Side-chain changes in an antibody Fv against a Mesorhizobium KTSC domain-containing protein

Target, the KTSC domain-containing protein: MPSTSIRKTEYDPDRRILSVWFVATGKRYEFEGVPPETFAAFRAAFAKGRYFNDHIRNNFRYHLVASDSDPG

Starting Fv: VH: QVQLVQSGAEVKKPGASVKVSCKASGYTDTDHYMHWVRQAPGQGLEWMGWINPNTGRTNYAQKVQGRVTMTADTSTSTAYMDLRSLRSDDTAVYYCARDRFEYGMDVWGQGTTVTVSS VL: DIVMTQTPLSLSVTPGQPASISCKSSQSEEDLYGSSTLYWYLQKPGQPPQLLIYEVSERASGVPDRFSGSGSGTDFTLKISRVEAEDVGIYYCMQEVNVIYTFGQGTKVEIK

Computed backbone of the complex, before any changes:
């Protein structure tokens, strides 16, 4: 997953918001309305980039969050 | 390196269909989306739609909805765009383009000229 | 549907001089969530388009630093600090919103 590698994820189950940080840019995106079972499957996926493209991308509304300096 | 190679030029009559292929190499097509973008002579770029090759999910531009079908064969790393009920204003160069999240369409095929004339 | 409006539609530039291209989106502010995703592509004569700028201001691999993108909301700009002969072609902005992709009409850049 060199060009689409995911550096980090976080999930807020109360708000159902999934945060995803990408390695190449360090940018954080928030995906809205993500069910807890979807996050659990994403976290468990062997190929996280593929899971993202198949099940997260284009399935949930999202937005770019201001740059996060979290070193990971 | 990553390459997209498209099928050759086509000449068609109005009412016919055309199927353009796009073969990917240098990556797995299951990790990215494939877009189709066309360009009529002397005109700008017009997005036609995308397909996720791994799942078969598609999304089409409204202008071509109902006339286009995009498919993919992951065993051959090849995407296809089938445009039906051709009209003269479908005359264009048709491009496939690989999409990576964040980067947009970062690799493009060489283009396939489709001419629709009576 | 979103309309992307580029200005000017044509530029004739003396080599070594700067160029600036504007791109405006018809997208409402509510759809942006406080950030914008905008791309710039260059189509050189006789070639397919190539990615130039992504994420408003990030240069794609191999793109010289004389190219810079900027903007926010619905207003975006591509600047070329010193135009070279190899920069000739048609520049397109593109925006992605909710799985829909829309190109601007293009700006032709030529050397005079």
């Amino acid at each position: 997953m060199p060009s689409t590698s995911i550096r980090k994820t976080e999930y807020d189950p109360d708000r159902r918001i999934l945060s995803v940080w990408f390695v190449a840019t360090g940018k954080r995106y928030e995906f809205e309305g993500v069910p807890p079972e979807t996050f659990a499957a994403f976290r468990a996926a062997f190929a996280k980039g593929r899971y993202f493209n198949d099940h997260i991308r284009n399935n949930f509304r999202y937005h770019l969050v201001a740059s996060d300096s979290d070193p990971g | 390196q990553v390459q997209l190679v498209q099928s050759g030029a086509e000449v068609k009559k109005p009412g016919a269909s055309v199927k353009v292929s796009c073969k990917a190499s240098g990556y797995t097509d299951t990790d990215h989306y494939m877009h189709w973008v066309r360009q009529a002579p002397g005109q700008g770029l017009e997005w036609m739609g995308w397909i996720n090759p791994n799942t078969g999910r598609t999304n089409y531009a409204q202008k071509v909805q109902g006339r286009v079908t995009m498919t993919a064969d992951t065993s051959t790393s090849t995407a296809y765009m089938d445009l039906r009920s051709l009209r003269s204003d479908d005359t264009a160069v048709y491009y496939c383009a690989r999409d990576r999240f964040e980067y947009g369409m970062d690799v493009w095929g060489q283009g396939t000229t489709v001419t629709v004339s009576s | 549907d979103i309309v992307m409006t580029q200005t000017p539609l044509s530029l004739s530039v003396t080599p070594g001089q700067p160029a600036s291209i504007s791109c405006k989106s018809s997208q409402s502010e509510e759809d942006l969530y406080g950030s914008s995703t905008l791309y710039w592509y260059l189509q050189k004569p006789g070639q397919p388009p190539q990615l130039l700028i992504y994420e408003v201001s990030e240069r794609a691999s191999g793109v010289p630093d004389r190219f810079s993108g900027s903007g926010s909301g619905t207003d975006f700009t591509l600047k070329i600090s010193r135009v070279e002969a190899e920069d000739v072609g048609i520049y397109y902005c593109m925006q992605e919103v909710n799985v829909i992709y829309t190109f601007g009409q293009g700006t032709k850049v030529e050397i005079k």

The site combines a strand face (F22, K27, Y29, F31, Y62), a helix (G49 to D54), and loops around T25 and R57 to R61. Antibody residues carry a VH or VL label and are numbered sequentially along each chain; unlabelled residues are the target's. All structures and effects on binding here are computed, not measured. Each candidate is built on the baseline, the best design so far.

The first candidate, VH Y33→N, VH N54→L, VH D99→E and VL Y33→F, is predicted to weaken binding. In the baseline, VH Y33 lies against N53, R57 and N58, VH N54 hydrogen-bonds to D54, VH D99 pairs with R57, and VL Y33 rests on R61. The variant cannot be placed reliably, so which contacts suffer is unknown.

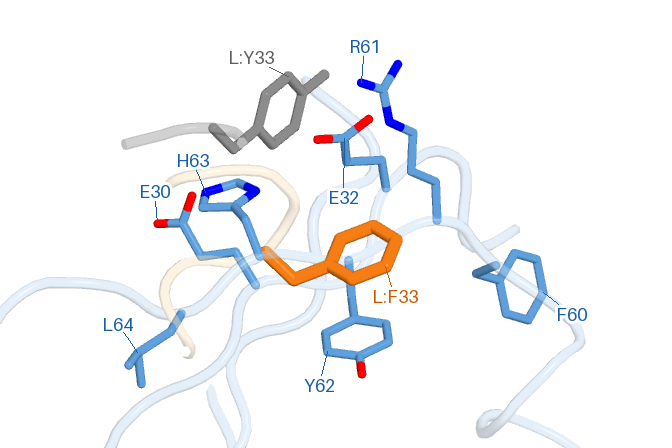
VL Y33→F overlaid on the earlier pose near R61 and Y62, with the old side chain gray, the new one orange and the target blue. The close-ups each come from a single predicted structure, whose polar contacts are dashed; some don't hold up in repeat predictions, and the text doesn't count them.

Next come VH Y103→T and VL Y33→K. Modelled binding is enhanced, and both enter the baseline. The threonine only grazes A24, where the tyrosine packed, and the lysine gives up R61 without finding a steady partner. Elsewhere, VH D31 meets G49, and VH E102 trades a hydrogen bond to Y29 for one to the T25 backbone. The mutated residues' own contacts don't explain the gain.

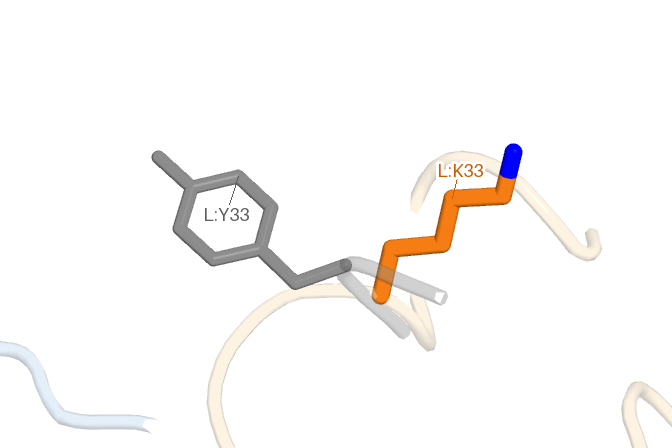
VL Y33→K, with the old binder overlaid on the new pose and no target residue close enough to draw.

Against this baseline, the candidate with VH D29→N, VH R57→D, VH R100→Y and VH E102→N is expected to be a far weaker binder. No dependable pose emerges. The first three positions had only marginal contacts, whereas VH E102 sat against F22, T25 and Y29, making its replacement one plausible cause.

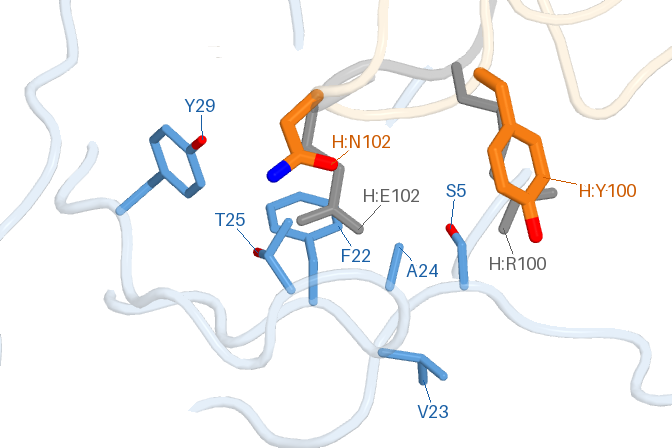
VH E102→N and VH R100→Y overlaid on the earlier pose near F22, T25 and Y29.

Combining VH D99→P with VH E102→D sharply weakens predicted binding, and the pose is uncertain. Proline cannot keep the salt bridge to R57 and may distort CDR-H3, while aspartate, one carbon shorter than glutamate, may fall short of T25. Either could be responsible.

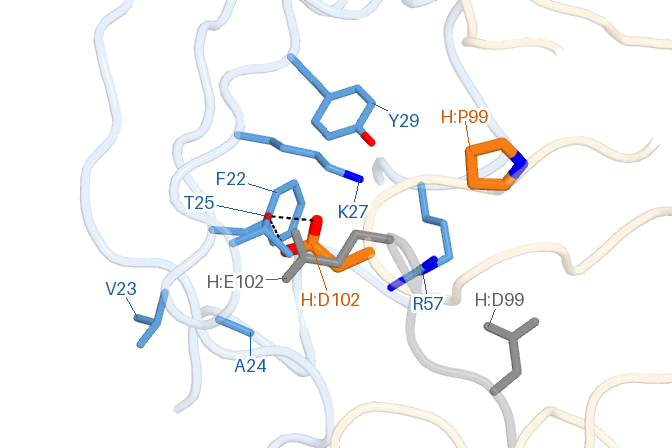
VH E102→D and VH D99→P with F22, T25, Y29 and R57.

Now take VH G26→D, VH F101→Y, VL S35→D and VL Y54→F. Computed binding is diminished. VH F101 nestles among F22, Y29, F31, F52, R57 and Y62; tyrosine loses the Y62 contact, perhaps because its hydroxyl suits this largely aromatic pocket poorly. VL D35 also shifts its packing from Y62 to R61, so the cause may be shared. VL F54 still meets T25, and VH D26 has no steady contact.

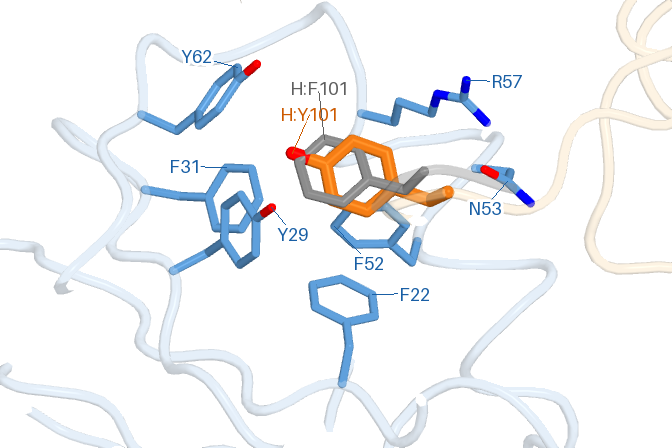
VH F101→Y among F22, Y29, F31, F52 and Y62.

The VH Y33→V and VH R100→N candidate is probably a weaker binder than the baseline, by the prediction. Valine still touches R57 but loses the tyrosine's hydrogen bonds to N58 and the N53 backbone. New contacts, including VH N100 against S3 and a salt bridge from VH D31 to R50, apparently don't compensate.

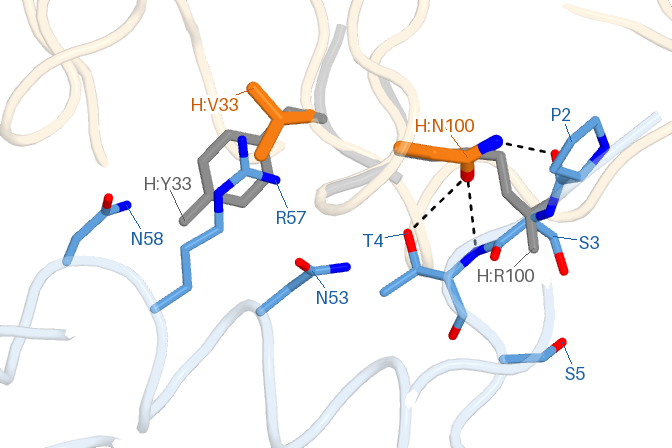
VH Y33→V and VH R100→N with S3, N53, R57 and N58.

Together, VL E58→D and VL E96→K strengthen predicted binding and are carried forward. The shorter VL D58 keeps the salt bridge to K27. In CDR-L3, VL K96 hydrogen-bonds to Y62, which the glutamate hardly reached. That bond and new packing on N58 and K27 may outweigh both the lysine's closeness to the positive R57 and the loss of VH E102's hydrogen bonds to T25.

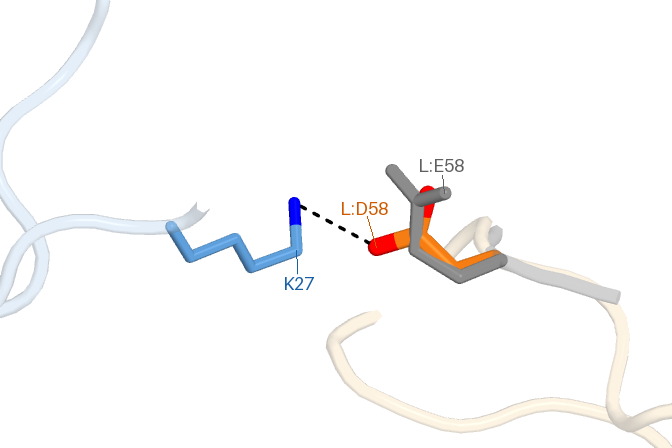
VL E58→D beside K27.

The next pair is VL K33→G and VL K96→E. Modelled binding drops. Glycine preserves the backbone hydrogen bond to R61, but the returning glutamate loses the bond to Y62, and some VH packing on N58 goes too. This points to VL K96 as useful, though it is never changed alone.

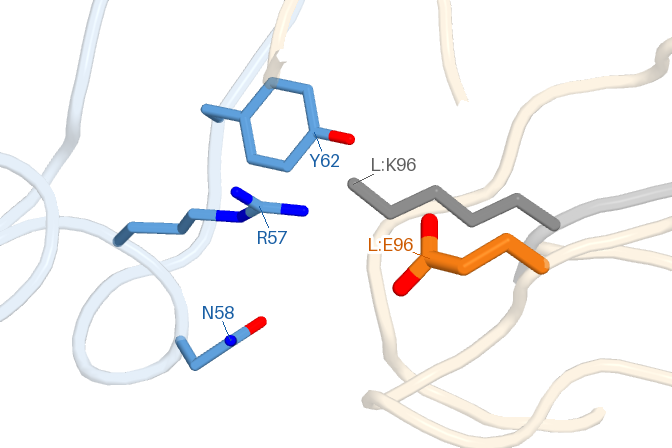
VL K96→E with R57, N58 and Y62.

Versus the baseline, VH E102→Q with VL E55→A is predicted to be much the weaker binder. The glutamine keeps F22 and T25, adding contact with Y29 and a hydrogen bond to T25. Alanine loses all that VL E55 provided: packing against K27 and Y29 and a hydrogen bond to Y29. Emptying that CDR-L2 position looks the likelier cause.

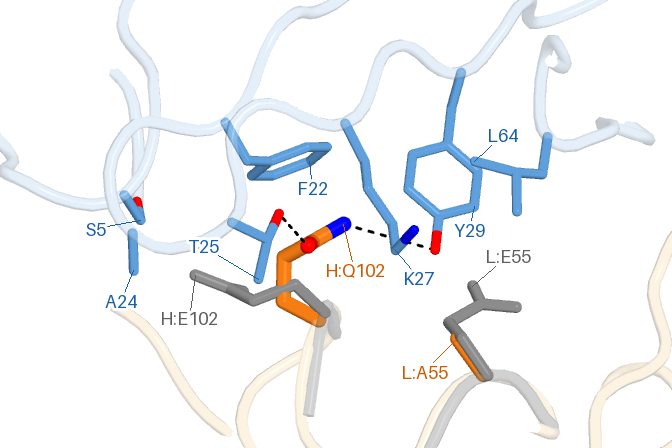
VH E102→Q and VL E55→A with F22, T25, K27 and Y29.

The set VH D99→G, VL S35→N, VL D58→Y and VL N98→E greatly weakens computed binding. Glycine offers R57 only a backbone hydrogen bond, and tyrosine merely leans on K27, so both basic residues lose their salt bridges, a plausible source of the drop. VL N35 also loses the backbone-to-backbone bond with Y62, while VL E98 stays peripheral.

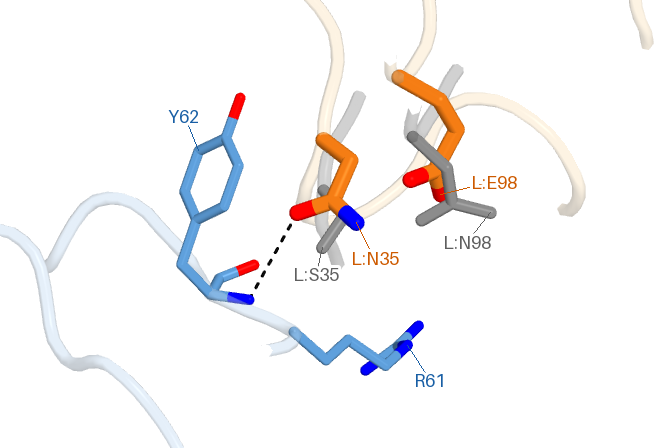
VL S35→N and VL N98→E with R61 and Y62.

In CDR-H2, consider VH N52→Y and VH R57→N. Predicted binding is essentially unaffected, and the baseline stays. Tyrosine keeps the hydrogen bond to D54 and replaces the one to the N53 backbone with packing. VH N57 lets go of N58, while VL Y101 gains a bond to R57, so gains and losses seem to cancel.

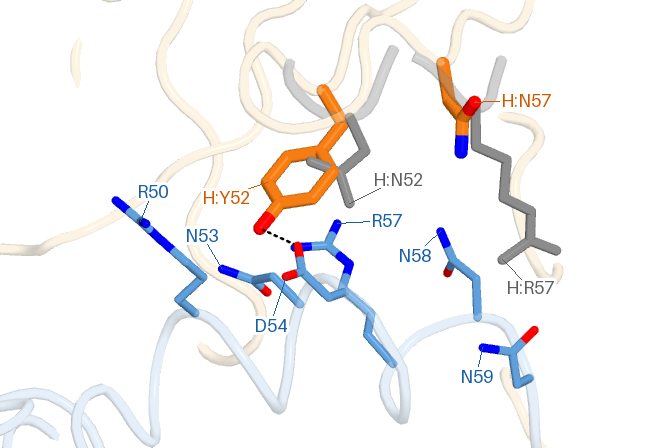
VH N52→Y and VH R57→N with N53, D54 and N58.

The VH F101→M and VL E55→I candidate is expected to bind about as well as the baseline, and is not kept. Flexible, nonpolar methionine reaches all of the phenylalanine's partners except F31. Isoleucine loses Y29 but, unlike alanine, still rests against K27, suggesting that bulk matters more than charge at VL 55.

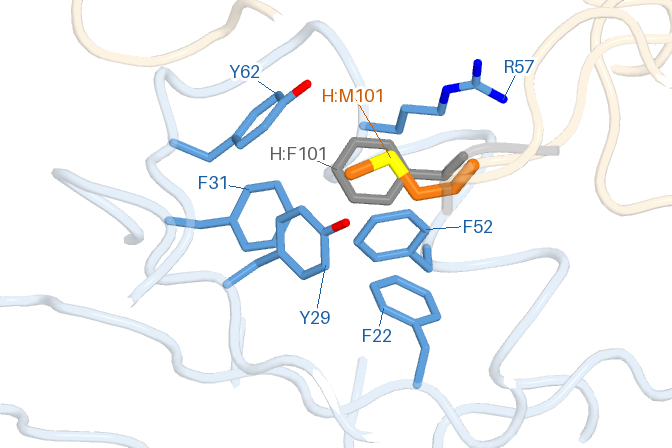
VH F101→M among F22, Y29, F31, F52, R57 and Y62.

Introducing VH D29→F, VH H32→Y, VH R100→S and VL G34→V leaves modelled binding about unchanged, so none is adopted. Valine packs against R61, which glycine only brushed. The three VH positions make little or no contact before or after, which may explain their tolerance.

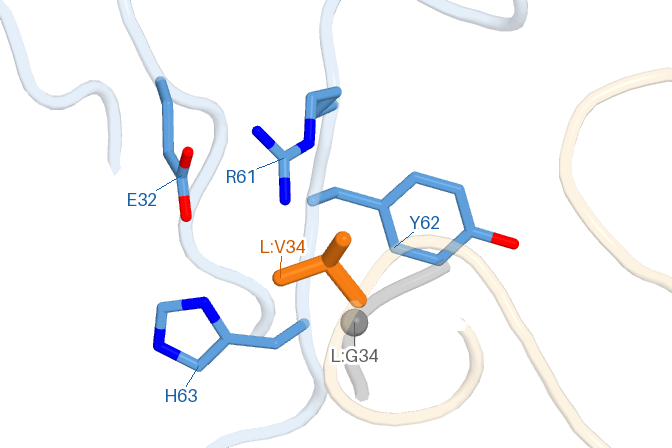
VL G34→V near E32, R61, Y62 and H63.

Here VH Y33→T is paired with VH F101→M. Computed binding is greatly diminished. Methionine keeps all the pocket partners, but threonine scarcely reaches N53, R57 or N58, and VL E55 loses its packing as well. Since methionine was tolerated in another pairing, losing the tyrosine's ring and reach is the likelier explanation.

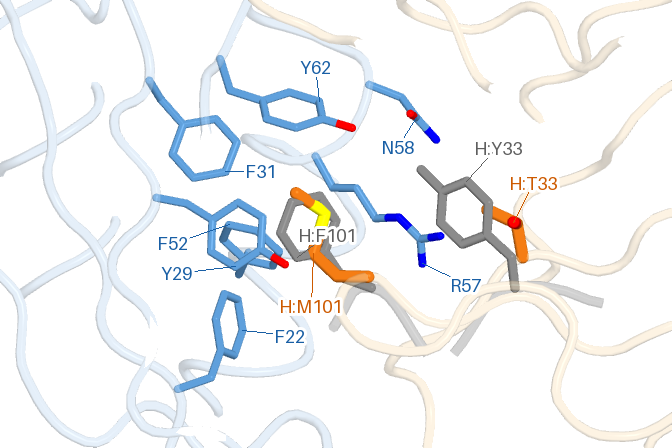
VH F101→M and VH Y33→T with F22, F52, R57 and N58.

Compared with the baseline, the candidate with VH H32→Y, VH T103→Y, VL G34→V and VL N98→G is predicted to be the stronger binder, and all four are kept. Three glancing contacts firm up: VH Y32 bonds to N53 through its backbone, VH Y103 lies against T25, and VL V34 against R61. VL G98 only skims N58. Elsewhere, VH T30, VH D31 and VL Y101 gain hydrogen bonds to R50, S5 and R57, respectively. VH Y32 and VL V34 also appeared in a neutral candidate, so the gain may depend on the other two mutations or on the combination.

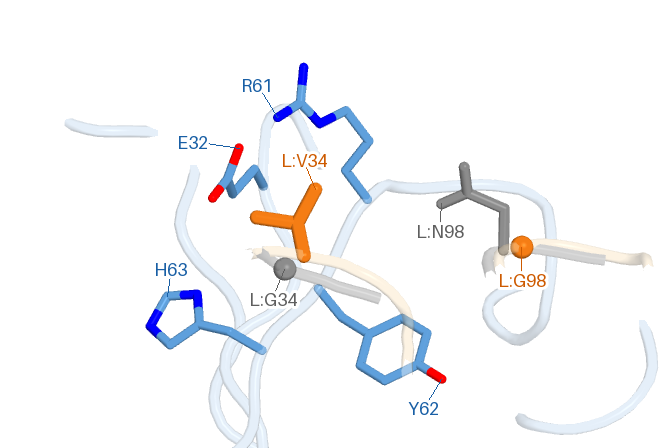
VL G34→V and VL N98→G with E32, R61, Y62 and H63.

Adding VH R100→N and VH F101→R severely weakens predicted binding, leaving no trustworthy pose. VH R100 had little contact, so the more likely problem is placing a positive charge in the aromatic pocket, next to the target's own R57.

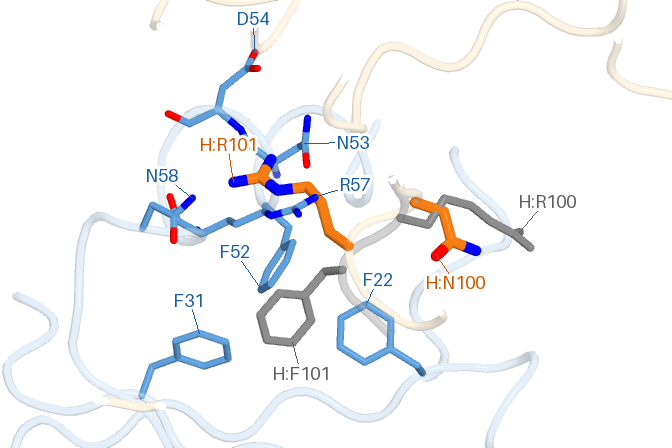
VH F101→R and VH R100→N overlaid on the earlier pose near F22, F31, F52 and R57.

The best design overall differs from the start by VH H32→Y, VL Y33→K, VL G34→V, VL E58→D, VL E96→K and VL N98→G. Its interface is modelled with confidence, and it is predicted to bind far better than the starting Fv.

Its sequence: VH: QVQLVQSGAEVKKPGASVKVSCKASGYTDTDYYMHWVRQAPGQGLEWMGWINPNTGRTNYAQKVQGRVTMTADTSTSTAYMDLRSLRSDDTAVYYCARDRFEYGMDVWGQGTTVTVSS VL: DIVMTQTPLSLSVTPGQPASISCKSSQSEEDLKVSSTLYWYLQKPGQPPQLLIYEVSDRASGVPDRFSGSGSGTDFTLKISRVEAEDVGIYYCMQKVGVIYTFGQGTKVEIK

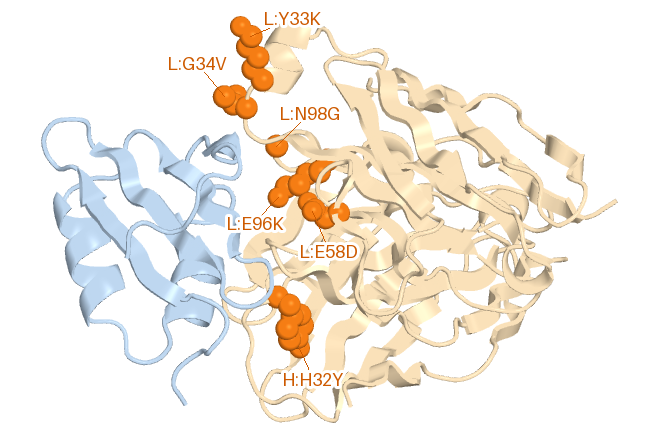
The final complex, with the target pale blue, the binder pale orange and side chains that differ from the start as orange spheres.

For this target, the predictions favor a large nonpolar side chain at VH 101, phenylalanine or possibly methionine, in the aromatic pocket, and tyrosine at VH 33 spanning N53, R57 and N58. They favor acids opposite the basic residues, VH D99 at R57 and VL D58 at K27, with enough bulk at VL 55 to reach K27 and enough length at VH 102 to reach F22 and T25. Around the edge, the preferred design hydrogen-bonds to Y62 through VL S35 and VL K96, and covers T25 and R61 with VH Y103 and VL V34.

They disfavor polar or charged groups at VH 101, small residues at VH 33 or VL 55, shorter ones at VH 102, and giving up the salt bridges. Because every candidate carries several mutations, each of these preferences is an inference from combinations.